Side-chain replacements in a minibinder modelled against carbon monoxide dehydrogenase

The starting design was a 79-residue minibinder with two helices, modelled against a carbon monoxide dehydrogenase sequence that may represent a single domain. Nothing was measured in the lab: all structures were computed, and each effect was judged from the predicted interface.

Target: MKLEYSGQENVQANPEKVWSFIQDPNKVASCLPDLKAVEFKDERNMVATVGVAVGPVRGSFKFNIELDPHPEENKVMVRIRGGGLGSAVDLTASADILGQDDQTTLLDWQGQATVSGPAATVGGRVLDAQAKRLIETVFANMSKKMSEV

Starting binder: SPEQEALKRFILSNQGFFREAMETADRLADEAAEEAAEEDGGEDEEELRRRYRFVLRILAALARIVFTIIFYYAIKSQQ

Folding the sequences together gives this model.
Amino acid sequence: MKLEYSGQENVQANPEKVWSFIQDPNKVASCLPDLKAVEFKDERNMVATVGVAVGPVRGSFKFNIELDPHPEENKVMVRIRGGGLGSAVDLTASADILGQDDQTTLLDWQGQATVSGPAATVGGRVLDAQAKRLIETVFANMSKKMSEV
Amino acid sequence: SPEQEALKRFILSNQGFFREAMETADRLADEAAEEAAEEDGGEDEEELRRRYRFVLRILAALARIVFTIIFYYAIKSQQ
Repeated sequence: MKLEYSGQENVQANPEKVWSFIQDPNKVASCLPDLKAVEFKDERNMVATVGVAVGPVRGSFKFNIELDPHPEENKVMVRIRGGGLGSAVDLTASADILGQDDQTTLLDWQGQATVSGPAATVGGRVLDAQAKRLIETVFANMSKKMSEV
Repeated sequence: SPEQEALKRFILSNQGFFREAMETADRLADEAAEEAAEEDGGEDEEELRRRYRFVLRILAALARIVFTIIFYYAIKSQQ
């Protein structure tokens, strides 16, 4: 099963305020049940563990995340490979980072994913539409939150 | 390294984003399951809701992680 998404977002965030926000331990300290751990393996590789509990289905997904920033080309690429509960995901995403001014940045992003196993059998016209809405909402909410710090 | 710790904290510090993303995933999954059950006329809506929530929660987690990483490098590129 292949999934493709893309979008463009104009983000208004103050880099100095965002940077101060993420370094303040009182603002970053919390525990989310679904995101259990994030650890670096090396400079470009992280592992994230995401918990899943929906009714009787319980378990975790482990994702290997490869960071590939290209600052000279104003681009960042990310690859995520992982799985859990018999399913596997291989995702690539990239973004072009286009400066507008000191307070705004245009992000032109795209992503592709291949899903295998039980999760790949879940689908349908209605679910696909909601998946697209979810991705757009997650990005929009994050963009809004960063503009408010 | 300090930069690695900053990115790790940025990913982990977004508990509000993560919770909001999971709540959005559940709402959209439930809406999709309800609509799909009506179209099929006999499919168990409760089972559809569980399956759809499972898939959309994973997608929300992945989307949040990817966008956090993209945002981090976008902000860093302006410094």

The binder's first helix ran from target Phe40 and Met46, past the loop around Leu32, to the target helix carrying Leu134. Its second helix lay against largely nonpolar strand and helix residues, from target Val54 to Pro15. Each variant was compared with the parent sequence, the best design up to that point.

The paired replacements F17P and Q78H were predicted to be neutral for binding. Binder Phe17 had touched target Met142, Lys145 and Met146, whereas proline reached only Lys145. His78 preserved the glutamine's contact with target Pro15 and its hydrogen bond to Thr105. Losing the methionine contacts and placing proline in a helix carried no evident net cost, and the parent was retained.

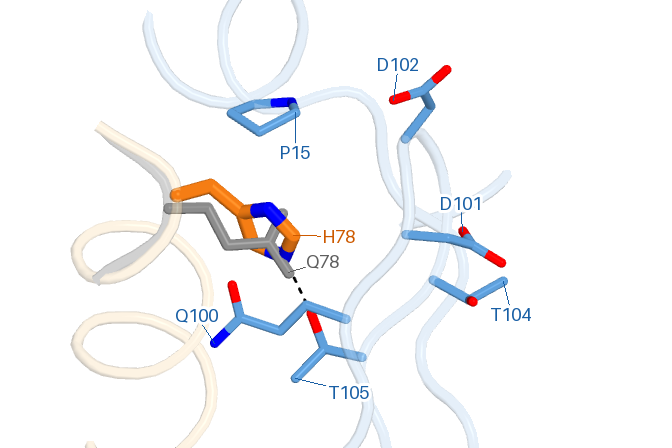
Q78H near target Pro15 and Thr105, with the old side chain in gray, the new one in orange and target residues in blue. Throughout, dashed lines are the polar contacts of just the one model drawn; the description keeps to bonds found in a majority of the models.

The R53L and F54N variant was predicted to engage the target less strongly than the parent did. Leu53 lost the arginine's contact with target Val54. Binder Phe54 had rested among target Val52, Phe61 and Leu85, but asparagine met only Val54. A small polar amide probably suited that hydrophobic patch poorly, although the loss at position 53 could also have contributed. Neither replacement was kept.

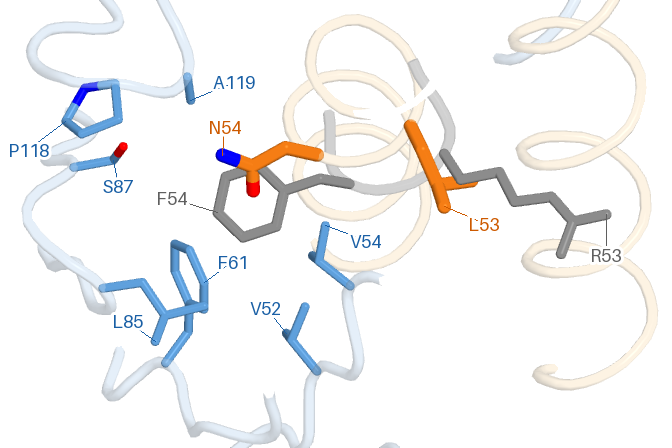
R53L and F54N with target Val52, Val54, Phe61 and Leu85.

For the Y52F and Y73K variant, computed binding was on par with the parent's. Phe52 held the tyrosine's contacts with target Val122 and Leu127 and added Gly123, suggesting that the hydroxyl was dispensable. Lys73 stayed against target Val76 but lacked the ring's contact with Pro69. The parent sequence stood.

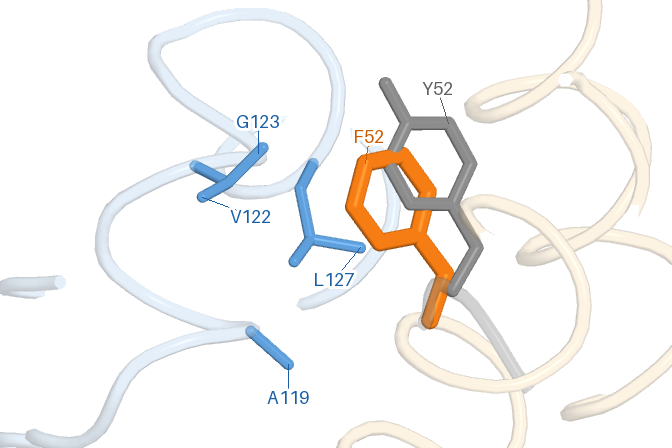
Y52F beside target Val122, Gly123 and Leu127.

Together, F54Y and Q79F had a neutral predicted effect. Tyr54 preserved the aromatic packing with target Val52, Phe61 and Leu85, reached Ala119 and formed a hydrogen bond to Ser87. At the binder's end, Phe79 settled against target Pro15, Glu16 and Trp19, which glutamine had only grazed. These additions brought no clear benefit and were not carried forward.

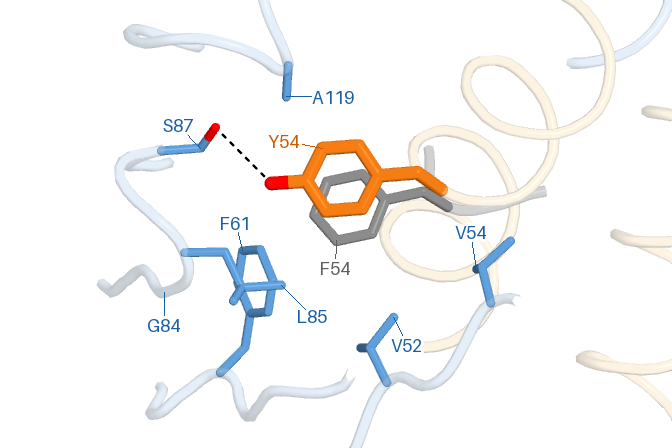
F54Y among target Val52, Phe61, Leu85, Ser87 and Ala119.

The Q4P and R51K variant engaged the target more strongly than the parent in the prediction. Pro4 remained against target Phe40 but gave up the glutamine's hydrogen bond to the Asp42 backbone. Lys51 touched target Val122, as arginine had. Nearby, binder Leu7 gained target Leu67, and binder Lys8 formed a hydrogen bond to the target Val38 backbone. Proline is often accommodated in a helix's first turn and may have altered its seating, but the two replacements were not separated. This variant became the parent sequence.

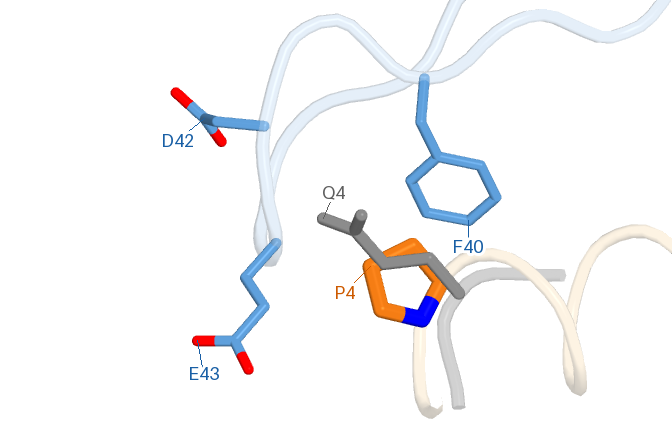
Q4P near target Phe40, Asp42 and Glu43.

With P4Q and I75L, modelled binding was weaker than that of the new parent. Gln4 recovered its hydrogen bond to the target Asp42 backbone, while the bond from binder Lys8 to target Val38 disappeared. Leu75 met the same target residues as isoleucine: Pro15, Val18 and Trp19. The result was consistent with a preference for proline at position 4, though the different branching of leucine might also have mattered. Pro4 and Ile75 stayed.

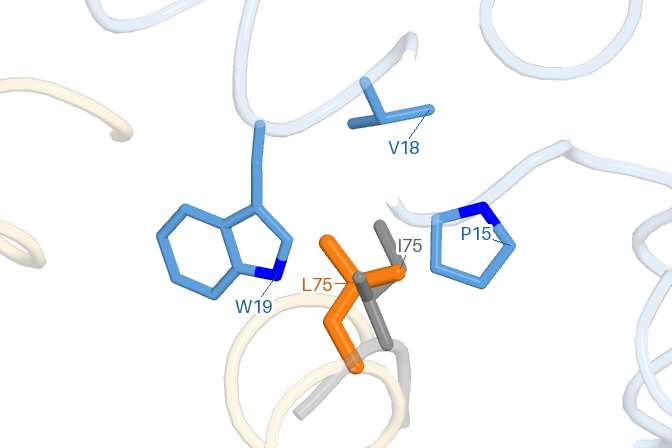
I75L against target Pro15, Val18 and Trp19.

The combination of L7F and I69K was computed to be neutral for binding. Phe7 exchanged the leucine's contacts with target Phe40 and Leu67 for Met46. Lys69 kept target Met46 and Leu67, and traded Val78 for target Ile65. A charge in such nonpolar surroundings is usually costly, but lysine's long hydrocarbon stem may have stood in for isoleucine. The parent was unchanged.

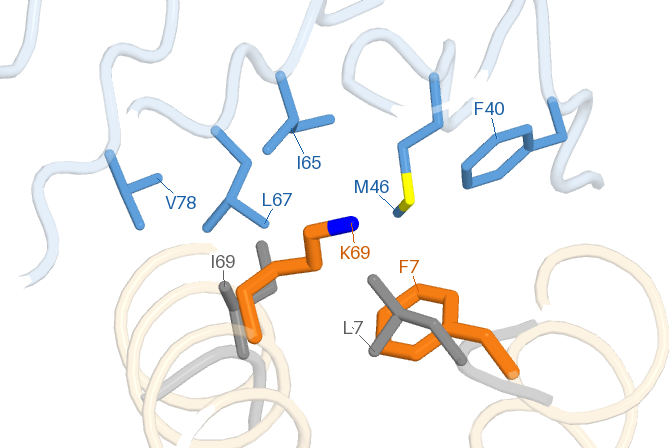
L7F and I69K with target Phe40, Met46, Ile65, Leu67 and Val78.

The variant carrying A32L and T68I was expected to engage the target less strongly than the parent. Leu32 added target Leu127 to the alanine's contacts with Val126 and Gln130. Ile68 rested against target Met142, which threonine had scarcely reached. Elsewhere, binder Phe10 lost target Met146. The extra bulk may have disturbed the fit, although the local contacts did not explain the decline. The pair was dropped.

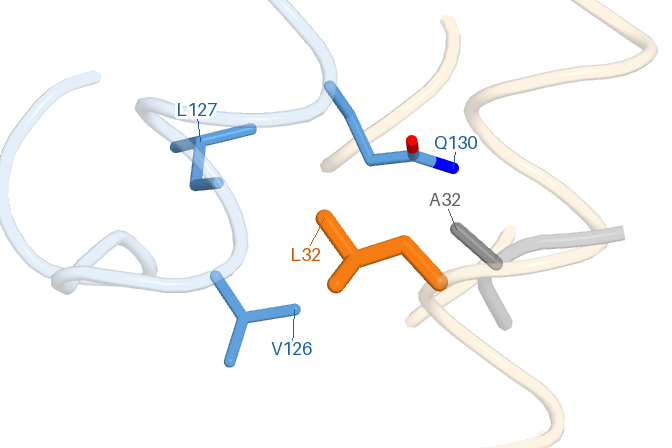
A32L facing target Val126, Leu127 and Gln130.

Predicted binding of the A32V and L62F variant was weaker than the parent's. Val32 touched target Val126 and Gln130 just as alanine did, and Phe62 occupied the leucine's site among target Phe63, Ile80, Val89 and Leu91. Larger side chains with unchanged neighbours could have meant crowding. Both variants that enlarged Ala32 had lost ground, but each carried another replacement, so the position could not be blamed alone. Ala32 and Leu62 remained.

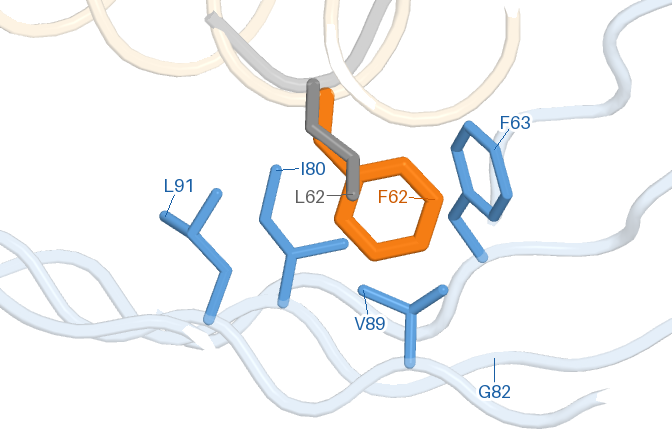
L62F among target Phe63, Ile80, Val89 and Leu91.

The L56E and Y72M pair was predicted to be highly unfavorable for binding. Binder Leu56 had fitted against target Leu127, Ala131 and Leu134, and glutamate retained only Leu127. Met72 left target Trp19, the tyrosine's partner, and touched Cys31 instead. Placing a carboxylate on a hydrophobic helix face was a plausible cause, since it would shed water without gaining a charged partner, but the lost aromatic contact may have added to the cost. The variant was discarded.

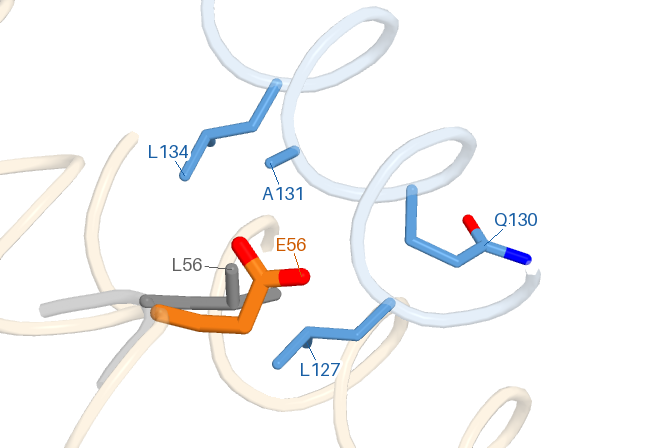
L56E beside target Leu127, Ala131 and Leu134.

The R50E variant engaged the target about as strongly as the parent in the model. Glutamate touched target Val54 as arginine had, and no other contacts changed. Because this replacement came alone, it suggested that the sign of the charge mattered little here. Arg50 was retained.

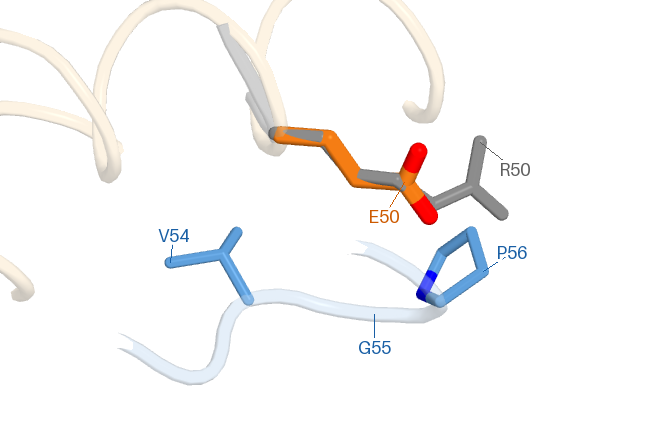
R50E near target Val54, Gly55 and Pro56.

For S1K with Q15L, computed binding matched that of the parent. Neither serine nor lysine at the binder's first position made lasting contact with the target. Leu15 kept target Leu32 and exchanged the glutamine's contacts with Ala29 and Cys31 for Leu35. This target loop appeared to accept either a polar or a nonpolar neighbour, and the parent stood.

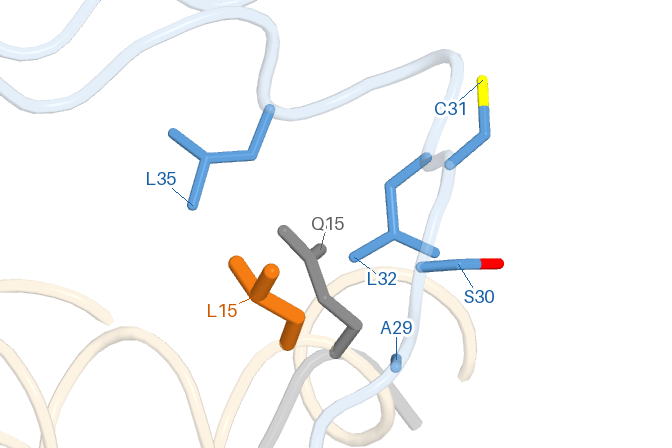
Q15L alongside target Ala29, Cys31, Leu32 and Leu35.

The replacements K8Y and T68Y were neutral for predicted binding. Tyr8 lay against target Val38 and Phe40 but lacked the lysine's hydrogen bond to the Val38 backbone. Tyr68 reached target Met142 and Met146, going well beyond the threonine's marginal contact. Gain and loss may have cancelled, or both may have been minor. Neither was adopted.

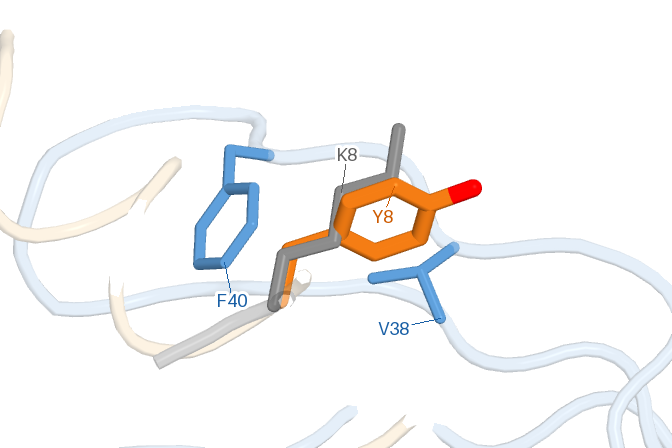
K8Y against target Val38 and Phe40.

The I65L variant was predicted to engage the target as strongly as the parent did. The binder's isoleucine had only brushed target Ala48, Val50, Ile65 and Ile80, while leucine made firmer contact with Ala48 and the target's own Ile65. This hydrophobic patch seemed to accept either isomer, and the binder kept isoleucine.

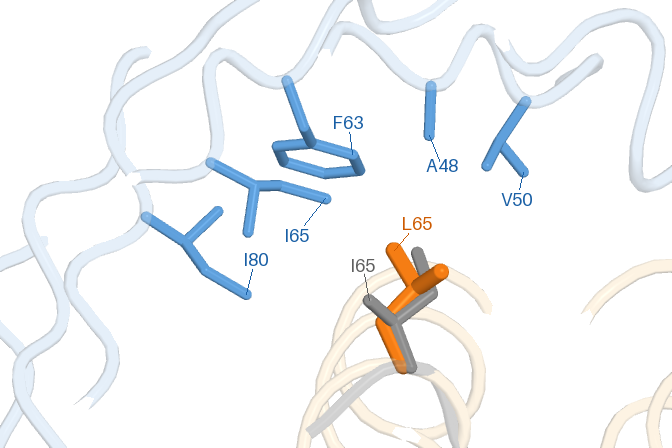
I65L near target Ala48, Val50, Ile65 and Ile80.

With F17L and T68N, modelled binding was stronger than the parent's. Leu17 kept target Met142 and Lys145, gave up Met146 and gained Asn141. Asn68 made fuller contact with target Met142 than threonine had. Binder Leu12 also formed a backbone-to-backbone hydrogen bond with target Ala29, suggesting a shift of the first helix. Contact with Met142 seemed insufficient as an explanation, since the Ile68 and Tyr68 variants had made it without improving. Both replacements entered the parent sequence.

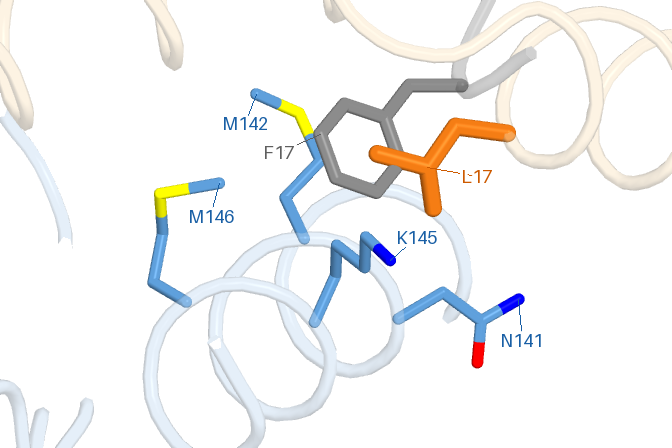
F17L beside target Asn141, Met142, Lys145 and Met146.

On its own, N68S was predicted to be neutral for binding. The shorter serine hardly reached target Met142, and the backbone bond from binder Leu12 to target Ala29 was lost. Neither feature therefore seemed essential. This pointed toward Leu17 in the preceding gain, without excluding a benefit from removing threonine. Asn68 stayed.

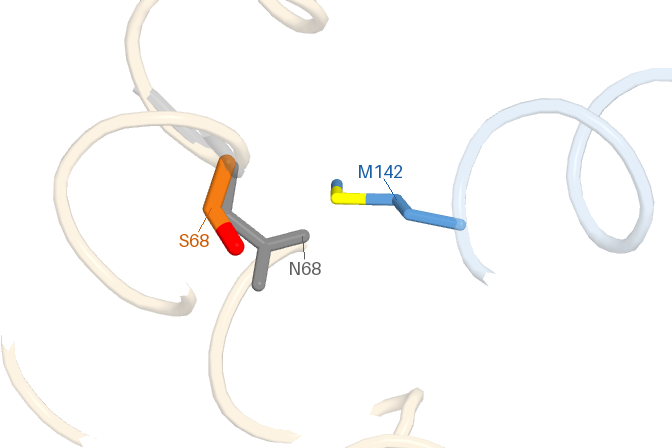
N68S near target Met142.

The F67N variant was computed to engage the target more strongly than the parent. Binder Phe67 had contacted target Trp109, Ile135, Val138, Phe139 and Met142, and asparagine kept only Val138, Phe139 and Met142. Elsewhere, binder Lys8 regained target Phe40, Phe10 reached Met142 and Ser13 reached Phe21. The gain belonged to this replacement alone, yet the local contacts did not explain why a polar residue would suit such a hydrophobic site. Removing the ring may have relieved crowding. The replacement was kept.

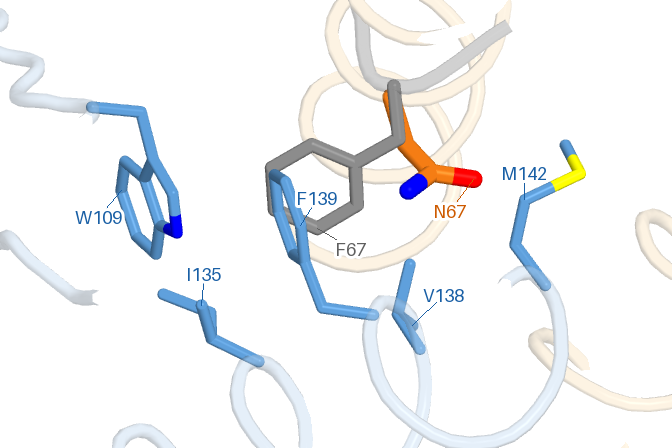
F67N among target Trp109, Ile135, Val138, Phe139 and Met142.

The best design overall carried Q4P, F17L, R51K, F67N and T68N. Its predicted binding was far better than that of the starting design, and its modelled interface was confident.

Final binder: SPEPEALKRFILSNQGLFREAMETADRLADEAAEEAAEEDGGEDEEELRRKYRFVLRILAALARIVNNIIFYYAIKSQQ

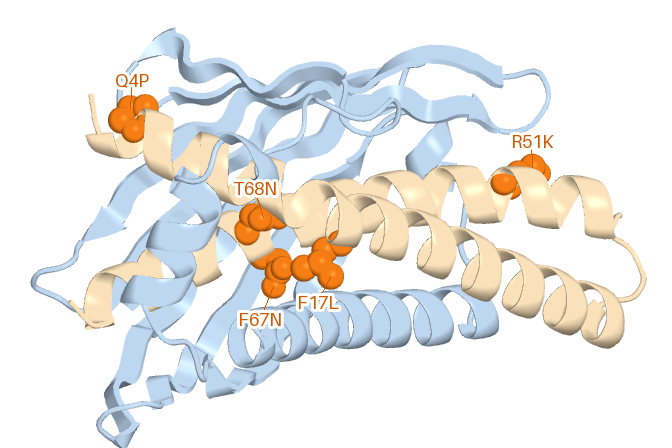
The whole final complex, with the target in pale blue, the binder in pale orange and side chains that differ from the start as orange spheres.

Taken together, the predictions favored a largely hydrophobic second helix on the binder. They supported an aromatic residue at 54 for target Val52, Phe61 and Leu85, leucine at 56 for target Leu127, Ala131 and Leu134, leucine at 62 for the site around target Phe63, and Tyr72 and Ile75 beside target Trp19. On the first helix they favored Pro4 near target Phe40, a small Ala32 facing Val126, and Leu17 beside Met142. Most of these preferences were inferred from paired replacements. The clearest single one was for asparagine over phenylalanine at binder position 67, while position 50 accepted either charge, 65 accepted leucine or isoleucine, and 68 accepted asparagine or serine. The predictions argued for avoiding a charge at 56, a small polar residue at 54 and added bulk at 32 or 62, and they did not reward extra contact for its own sake.